Engineer: One glutamate, on a helix of a zinc-finger domain-containing protein from Pseudonocardia, has a stretch of our nanobody's CDR3 gathered around it.
The target is: MSLVAVLAEMPDLLERTISEHAPDHLGQCRECRDSSGVSAPWPCMMREMADEASDIRRGGLPGTYGGRHRPLRSVRV
The starting nanobody is: QLQLVESGGGLVQAGGSMRLSCAASRNIRRSIMGWHRQAPGKQRELVAWIEGGSVDLMDSVKGRFTISRDNTKNTVYLQMNSLKVEDTAVYYCAAVTRFLNLDFWGQGTQVTVSS

Co-folded model of the target and the binder:
Amino acid sequence: MSLVAVLAEMPDLLERTISEHAPDHLGQCRECRDSSGVSAPWPCMMREMADEASDIRRGGLPGTYGGRHRPLRSVRV
Amino acid sequence: QLQLVESGGGLVQAGGSMRLSCAASRNIRRSIMGWHRQAPGKQRELVAWIEGGSVDLMDSVKGRFTISRDNTKNTVYLQMNSLKVEDTAVYYCAAVTRFLNLDFWGQGTQVTVSS
């Protein structure tokens, strides 16, 4: 089960993740820091996952669109 | 939930130009974004896509159409020049999400090219 799927099943955690991973005034994530204190650029990976989990909760479905409509990227992945 | 809204369609004479816009409800910098079109009685076909700095267009529109993105506005554009009657179709904006490849589609905008 992917982290996105886990977040979709945990609405309180999902809402907290969205709230915490928000942009600051410099266009960086307010929550993400590496060990050197450097912020991640917005949108951060956790926010992107949370947004997709929200899509699932609103009836979004995993599809094959990318494989059928991303010929060059599909070859390289 | 990701929402896509197309605008800019309408009626144009052959040889003319038109710019379609697709506004996304959240940052789409790492998403695949594309334009598809469907003429009456035909299958929907991919026209162009953009992913990061990479773009591609179908052969019949290369040299006439350009796809671009403005990440500060979460908007993807399709610039259509030297329009032909055969370009007449409903044009749809589409996005594929990064992690689960969820597909999102706009409502479509009609482009009609008159001779």
How do they meet?

Analyst: That is target E52, numbering each chain sequentially rather than by an antibody scheme. Binder residues 97 to 100 hydrogen-bond to it, while CDR1 residues R26 and R30 form salt bridges with target D55 and E48. All structures and binding effects here are computed, not measured.

Engineer: How does N101D compare with the starting design in affinity?

Analyst: It is predicted to match it closely. In CDR3, N101 hydrogen-bonds to target R70 and, backbone to backbone, to G63. Aspartate forms a salt bridge with R70 but loses the G63 bond as the pose shifts. The changes may cancel, and the start remains the incumbent.

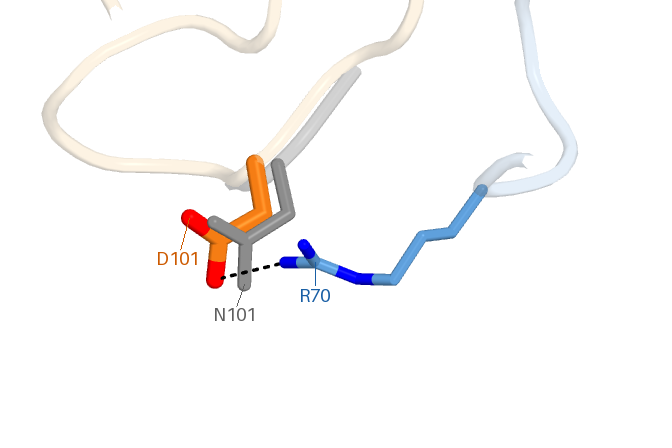
N101D beside target R70, with the old binder laid onto the new pose, the old side chain gray, the new one orange and the target blue. Each close-up shows one of several predicted models, with close polar atoms joined by dashes; a bond that most other predictions lack is treated as absent in the text.

Engineer: Could L100S boost binding?

Analyst: Yes, it is predicted to. Leucine at this CDR3 position rests against target V4 and I56. Serine gives up that packing but adds a side-chain hydrogen bond to E52 alongside the backbone one, and binder L102 settles against target D55 and I56. A small hydroxyl plausibly suits the carboxylate better. This becomes the incumbent.

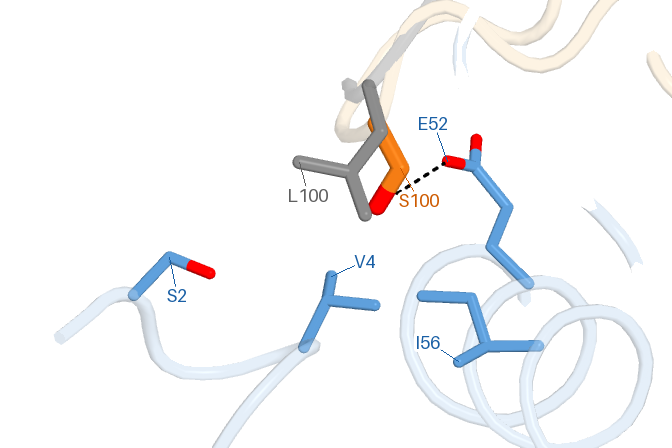
L100S with target S2, V4, E52 and I56.

Engineer: Should E51I count as a gain-of-binding mutation?

Analyst: No, it loses a great deal of predicted binding. In the incumbent, E51 of CDR2 forms a salt bridge with target R70, which isoleucine cannot do. That may explain the loss, but the variant cannot be placed reliably on the target. Glutamate stays.

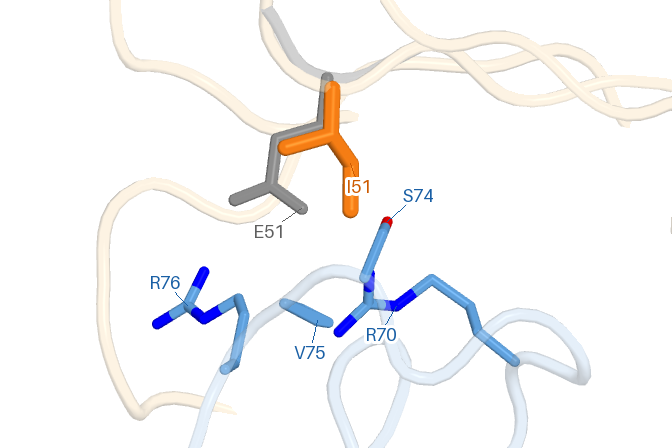
E51I laid onto the earlier pose, near target R70, S74, V75 and R76.

Engineer: How does N27P+D103E compare with the incumbent?

Analyst: It outperforms it in the predictions. In CDR1, proline keeps asparagine's contact with target P43 and also lies against W42. In CDR3, glutamate keeps aspartate's contacts with target G63, T64 and Y65, adding a backbone hydrogen bond to L61. Either the nonpolar packing or the backbone pairing could help, so neither mutation gets sole credit. Both carry forward.

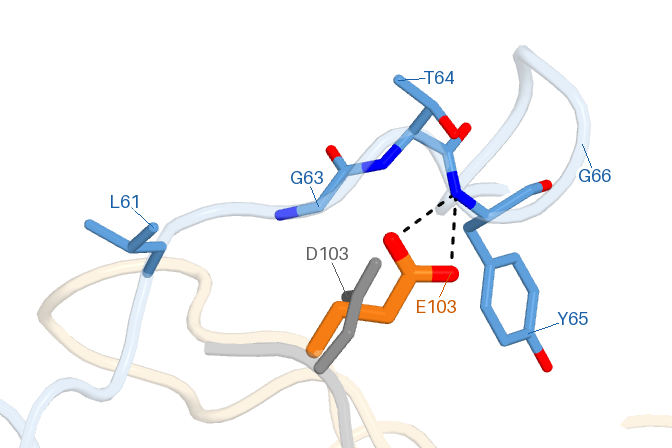
D103E with target L61, G63, T64 and Y65.

Engineer: Could R30F+V96I strengthen binding?

Analyst: No, it is expected to weaken it. Phenylalanine stays against target M45 and E48 but lacks arginine's salt bridge to E48. In CDR3, residue 96 moves from target Y65 to P71. The pose shifts, and binder E103 also stops packing against Y65. The mutations' effects cannot be separated here, and neither is kept.

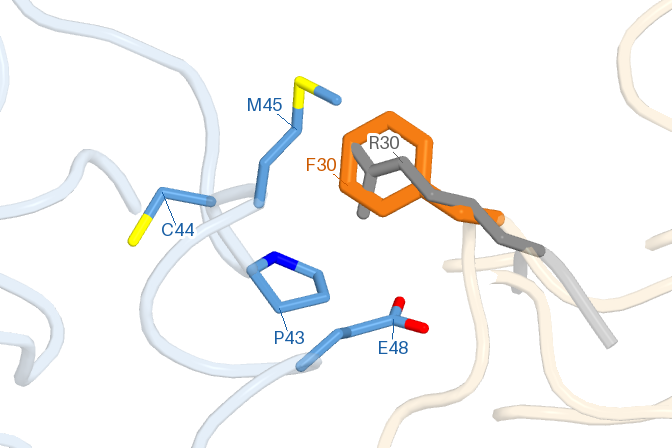
R30F with target P43, C44, M45 and E48.

Engineer: Is R30M a gain-of-binding mutation?

Analyst: No, it is predicted to be neutral. Arginine touches target P43, M45 and E48, whereas methionine finds no lasting partner. In the shifted pose, binder R98 takes up a salt bridge with E48, which may compensate. The incumbent keeps R30.

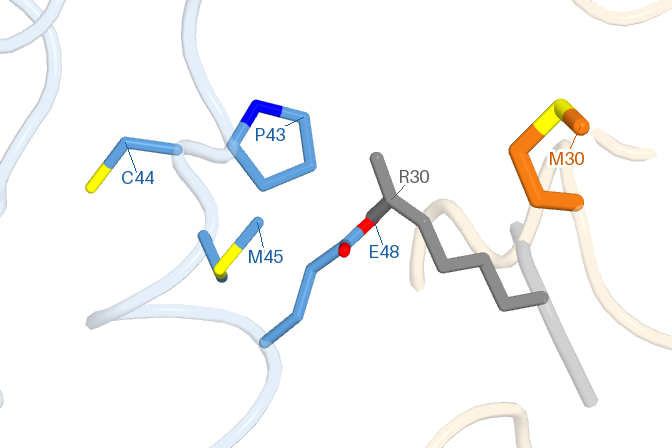
R30M with target P43, C44, M45 and E48.

Engineer: Where does F99R stand against the incumbent?

Analyst: It falls far short in predicted affinity. This CDR3 phenylalanine lies against target M45, E48, M49 and E52. Arginine gains a salt bridge to E48 and touches V4, but both it and binder R30 lose M45. The methionine-lined patch seems to prefer an aromatic ring to a charge, so F99 stays.

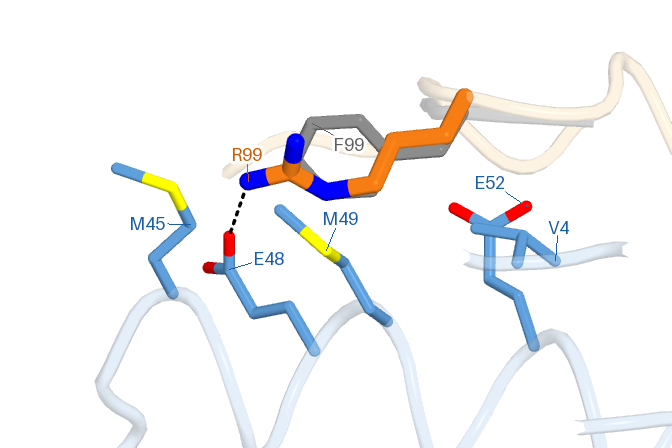
F99R with target V4, M45, E48, M49 and E52.

Engineer: Could R98Y improve binding?

Analyst: No, modelled binding stays level. Arginine and tyrosine both hold target E52 through the CDR3 backbone, which probably makes the side chain matter little. The incumbent stands.

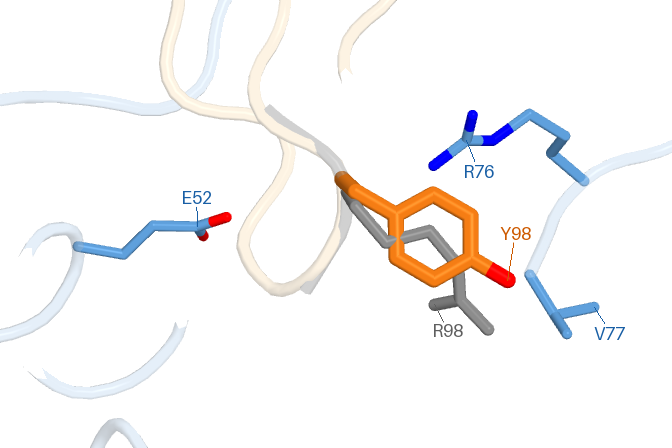
R98Y with target E52, R76 and V77.

Engineer: Should W49K be considered a gain?

Analyst: No, the computed effect is neutral. The CDR2 tryptophan rests on target P71, while lysine only grazes L72, R73 and V75 in a shifted pose. Binder H36 also loses target Y65. These contacts appear dispensable here, and the mutation is not kept.

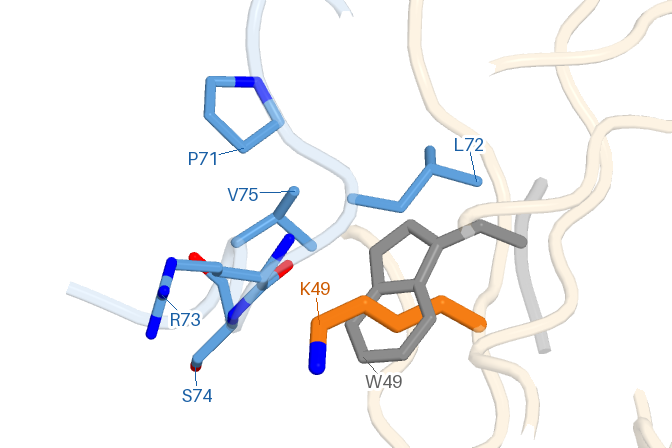
W49K with target P71, L72, R73 and V75.

Engineer: How does R98K compare in affinity?

Analyst: It closely matches the incumbent in the predictions. Lysine preserves the charge and the backbone hydrogen bond to target E52. Together with the tyrosine result, this suggests a tolerant position. R98 remains.

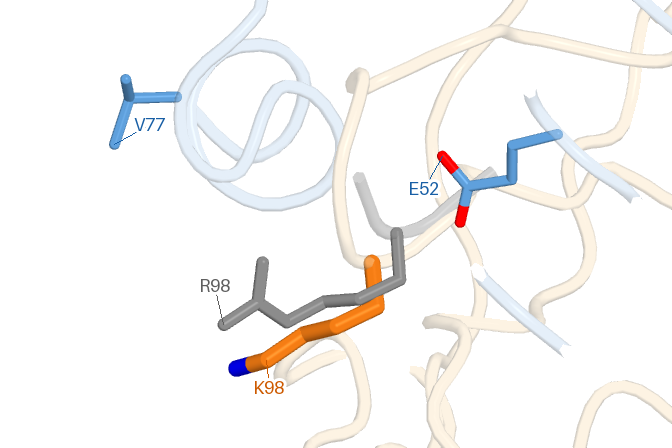
R98K with target E52 and V77.

Engineer: Could T97L boost binding?

Analyst: Yes, predicted binding rises. In CDR3, threonine both touches and hydrogen-bonds to target E52, and leucine keeps only the packing. However, binder R29 and R30 gain backbone hydrogen bonds to target E48, and F99 reaches target V4. Leucine may seat both loops better, outweighing the lost bond. This design is the new incumbent.

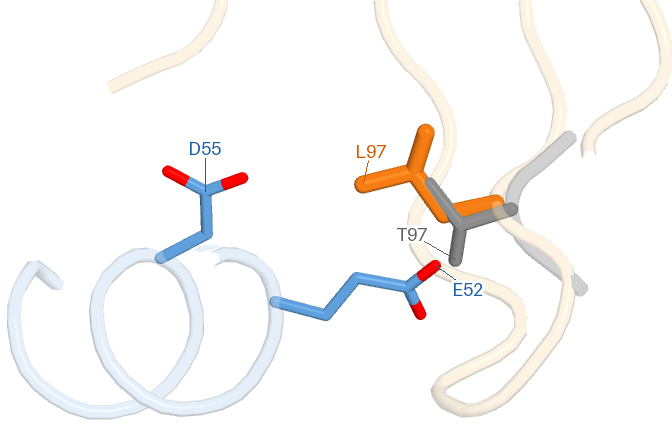
T97L with target E52 and D55.

Engineer: Does L97K count as a gain?

Analyst: No, it loses heavily in predicted binding. Lysine still lies against target E52, but the pose shifts, and binder Q1 and L2 lose contacts with target R58 and D55 respectively. Although a positive charge looks suited to this acidic helix, lysine seems to unsettle the binder's N-terminus. Leucine stays.

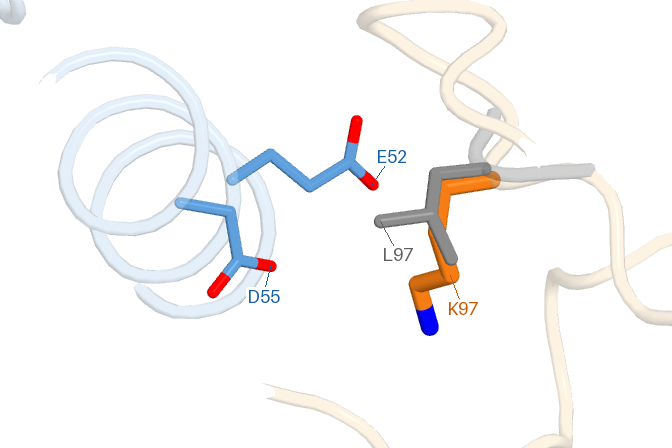
L97K with target E52 and D55.

Engineer: How does R26N+V96S measure up?

Analyst: It is predicted to fall far below the incumbent. Binder R26 forms salt bridges with target D51 and D55, which the shorter, neutral asparagine hardly reaches. Binder V96 lies against target Y65 and R70, while serine makes no stable contact. Lost charge pairing, lost packing or both could be responsible. Neither mutation is kept.

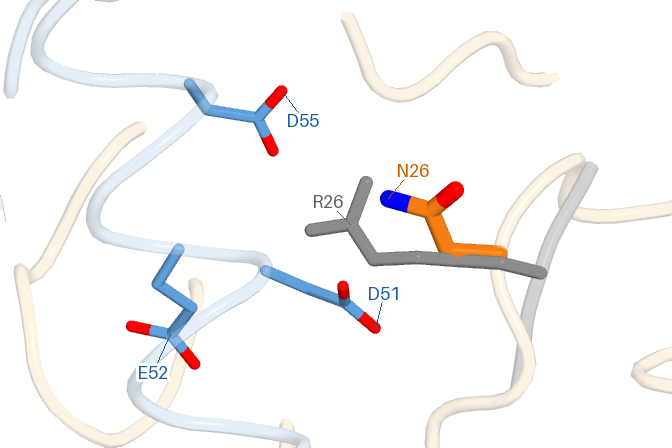
R26N with target D51, E52 and D55.

Engineer: Could L97I strengthen binding?

Analyst: No, it is expected to reduce it sharply. Isoleucine touches target E52 as leucine does, yet binder Q1 loses target R58 and binder R29 loses target P43. Branching next to the backbone may fit poorly, though the local contact does not explain so large a drop. L97 remains.

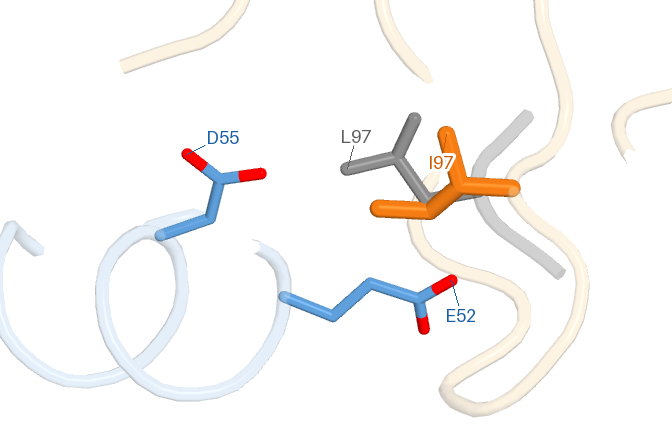
L97I with target E52 and D55.

Engineer: Is A95I a gain-of-binding mutation?

Analyst: No, it loses predicted binding. Alanine at the base of CDR3 only brushes target Y65, and isoleucine has no steady partner. The pose shifts, costing binder Q1 its hydrogen bonds to target D55 and R58, and binder R30 its backbone bond to E48. The added bulk probably acts indirectly. Alanine stays.

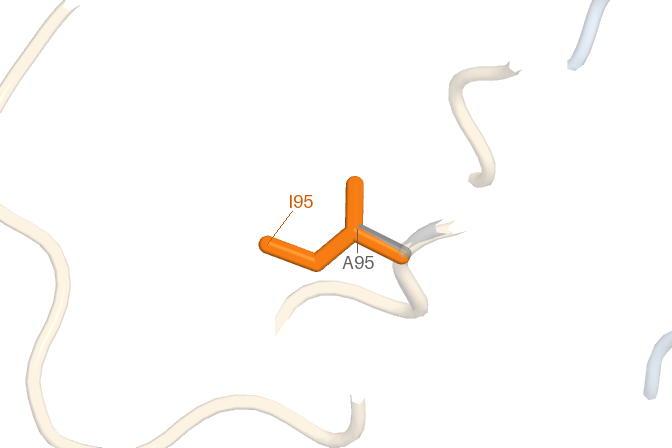
A95I with the old binder laid onto the new pose and no target residue near enough to draw.

Engineer: How does R29V compare with the incumbent?

Analyst: Its computed affinity is about the same. Like arginine, valine at this CDR1 position touches target P43 and bonds to E48 through its backbone, so the charge seems unnecessary. The pose shifts and CDR3 loses some packing with target P62 and G63, at no evident cost. The incumbent is unchanged.

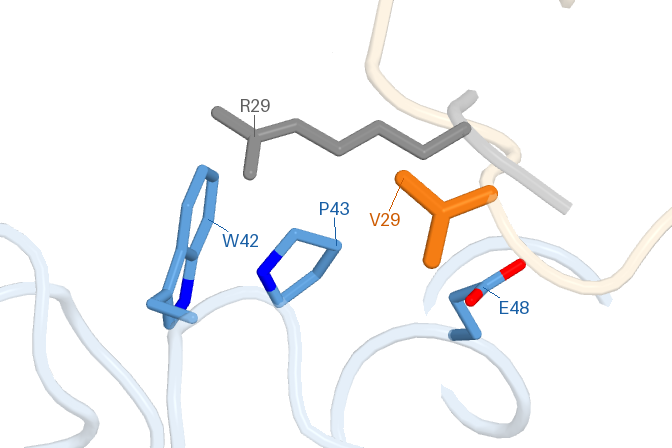
R29V with target W42, P43 and E48.

Engineer: Could W49K boost binding now that L97 is present?

Analyst: No, predicted binding again stays level. Tryptophan and lysine both merely skim target L72, consistent with a peripheral position. Binder I32 and V96 gain contacts with L72 without evident benefit, so W49 stays.

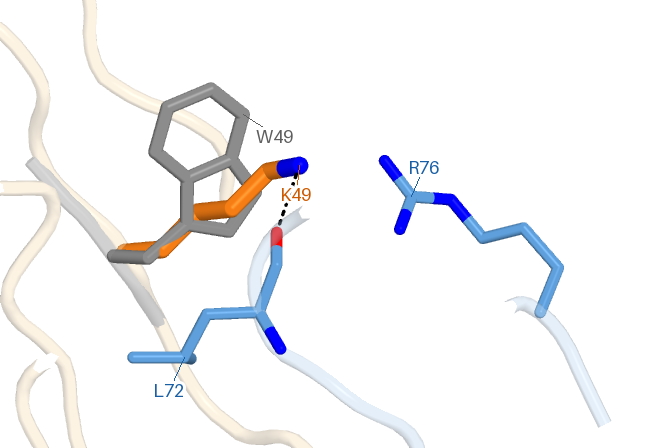
W49K near target L72 and R76, with the old binder laid onto the new pose.

Engineer: Should L97R be considered a gain?

Analyst: No, the predicted loss is large. Arginine keeps the packing against target E52 and adds a salt bridge, but binder Q1 and L2 lose hydrogen bonds to target D55, and R26 stops packing against target D51. As with lysine and isoleucine, the surrounding interface suffers, suggesting that shape matters more than charge pairing here. Leucine is retained.

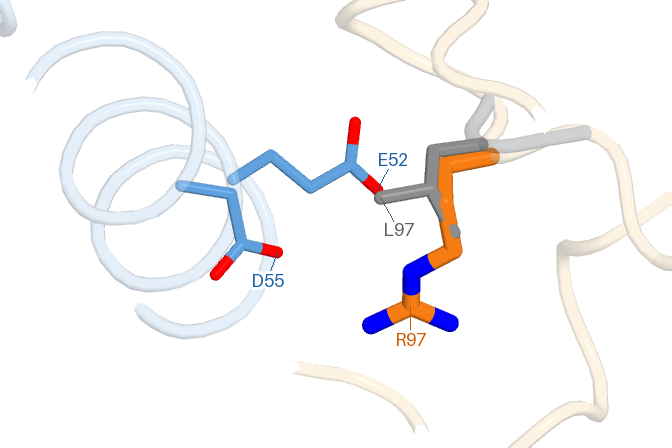
L97R with target E52 and D55.

Engineer: Which design comes out best overall?

Analyst: The one carrying N27P+T97L+L100S+D103E. It is predicted to bind far better than the start, and its interface is modelled with confidence.
Its sequence is: QLQLVESGGGLVQAGGSMRLSCAASRPIRRSIMGWHRQAPGKQRELVAWIEGGSVDLMDSVKGRFTISRDNTKNTVYLQMNSLKVEDTAVYYCAAVLRFSNLEFWGQGTQVTVSS

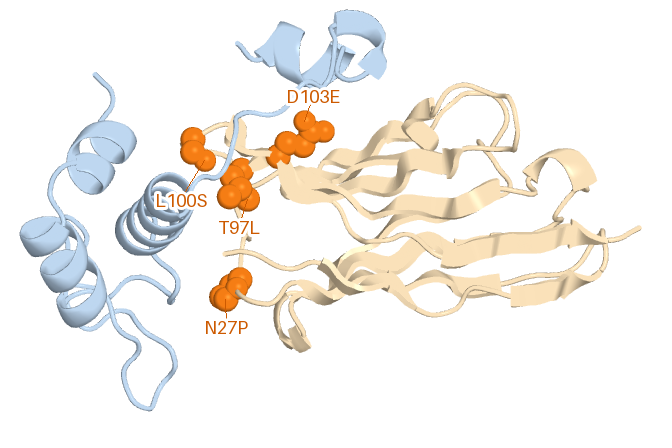
The whole final complex, with the target pale blue, the binder pale orange and the side chains that differ from the start as orange spheres.

Engineer: What does this target want from a binder?

Analyst: The predictions favor a CDR3 fitted around target E52, with leucine at 97, a small hydrogen-bonding serine at 100, and aromatic F99 against target M45 and M49. They favor keeping binder E51 acidic and A95 small. Binder P27 against target W42 and P43, and E103 along the target's G63 to Y65 loop, are supported only as a pair. The same holds for keeping binder R26 opposite target D51 and D55 together with V96 against target Y65.

Binder positions 29, 49, 98 and 101 tolerate the substitutions tried, and 30 accepts methionine. The predictions argue against lysine, arginine or isoleucine at 97, arginine at 99 and extra bulk at 95. Although the target helix is acidic, a new salt bridge to it does not appear to repay a disturbed fit.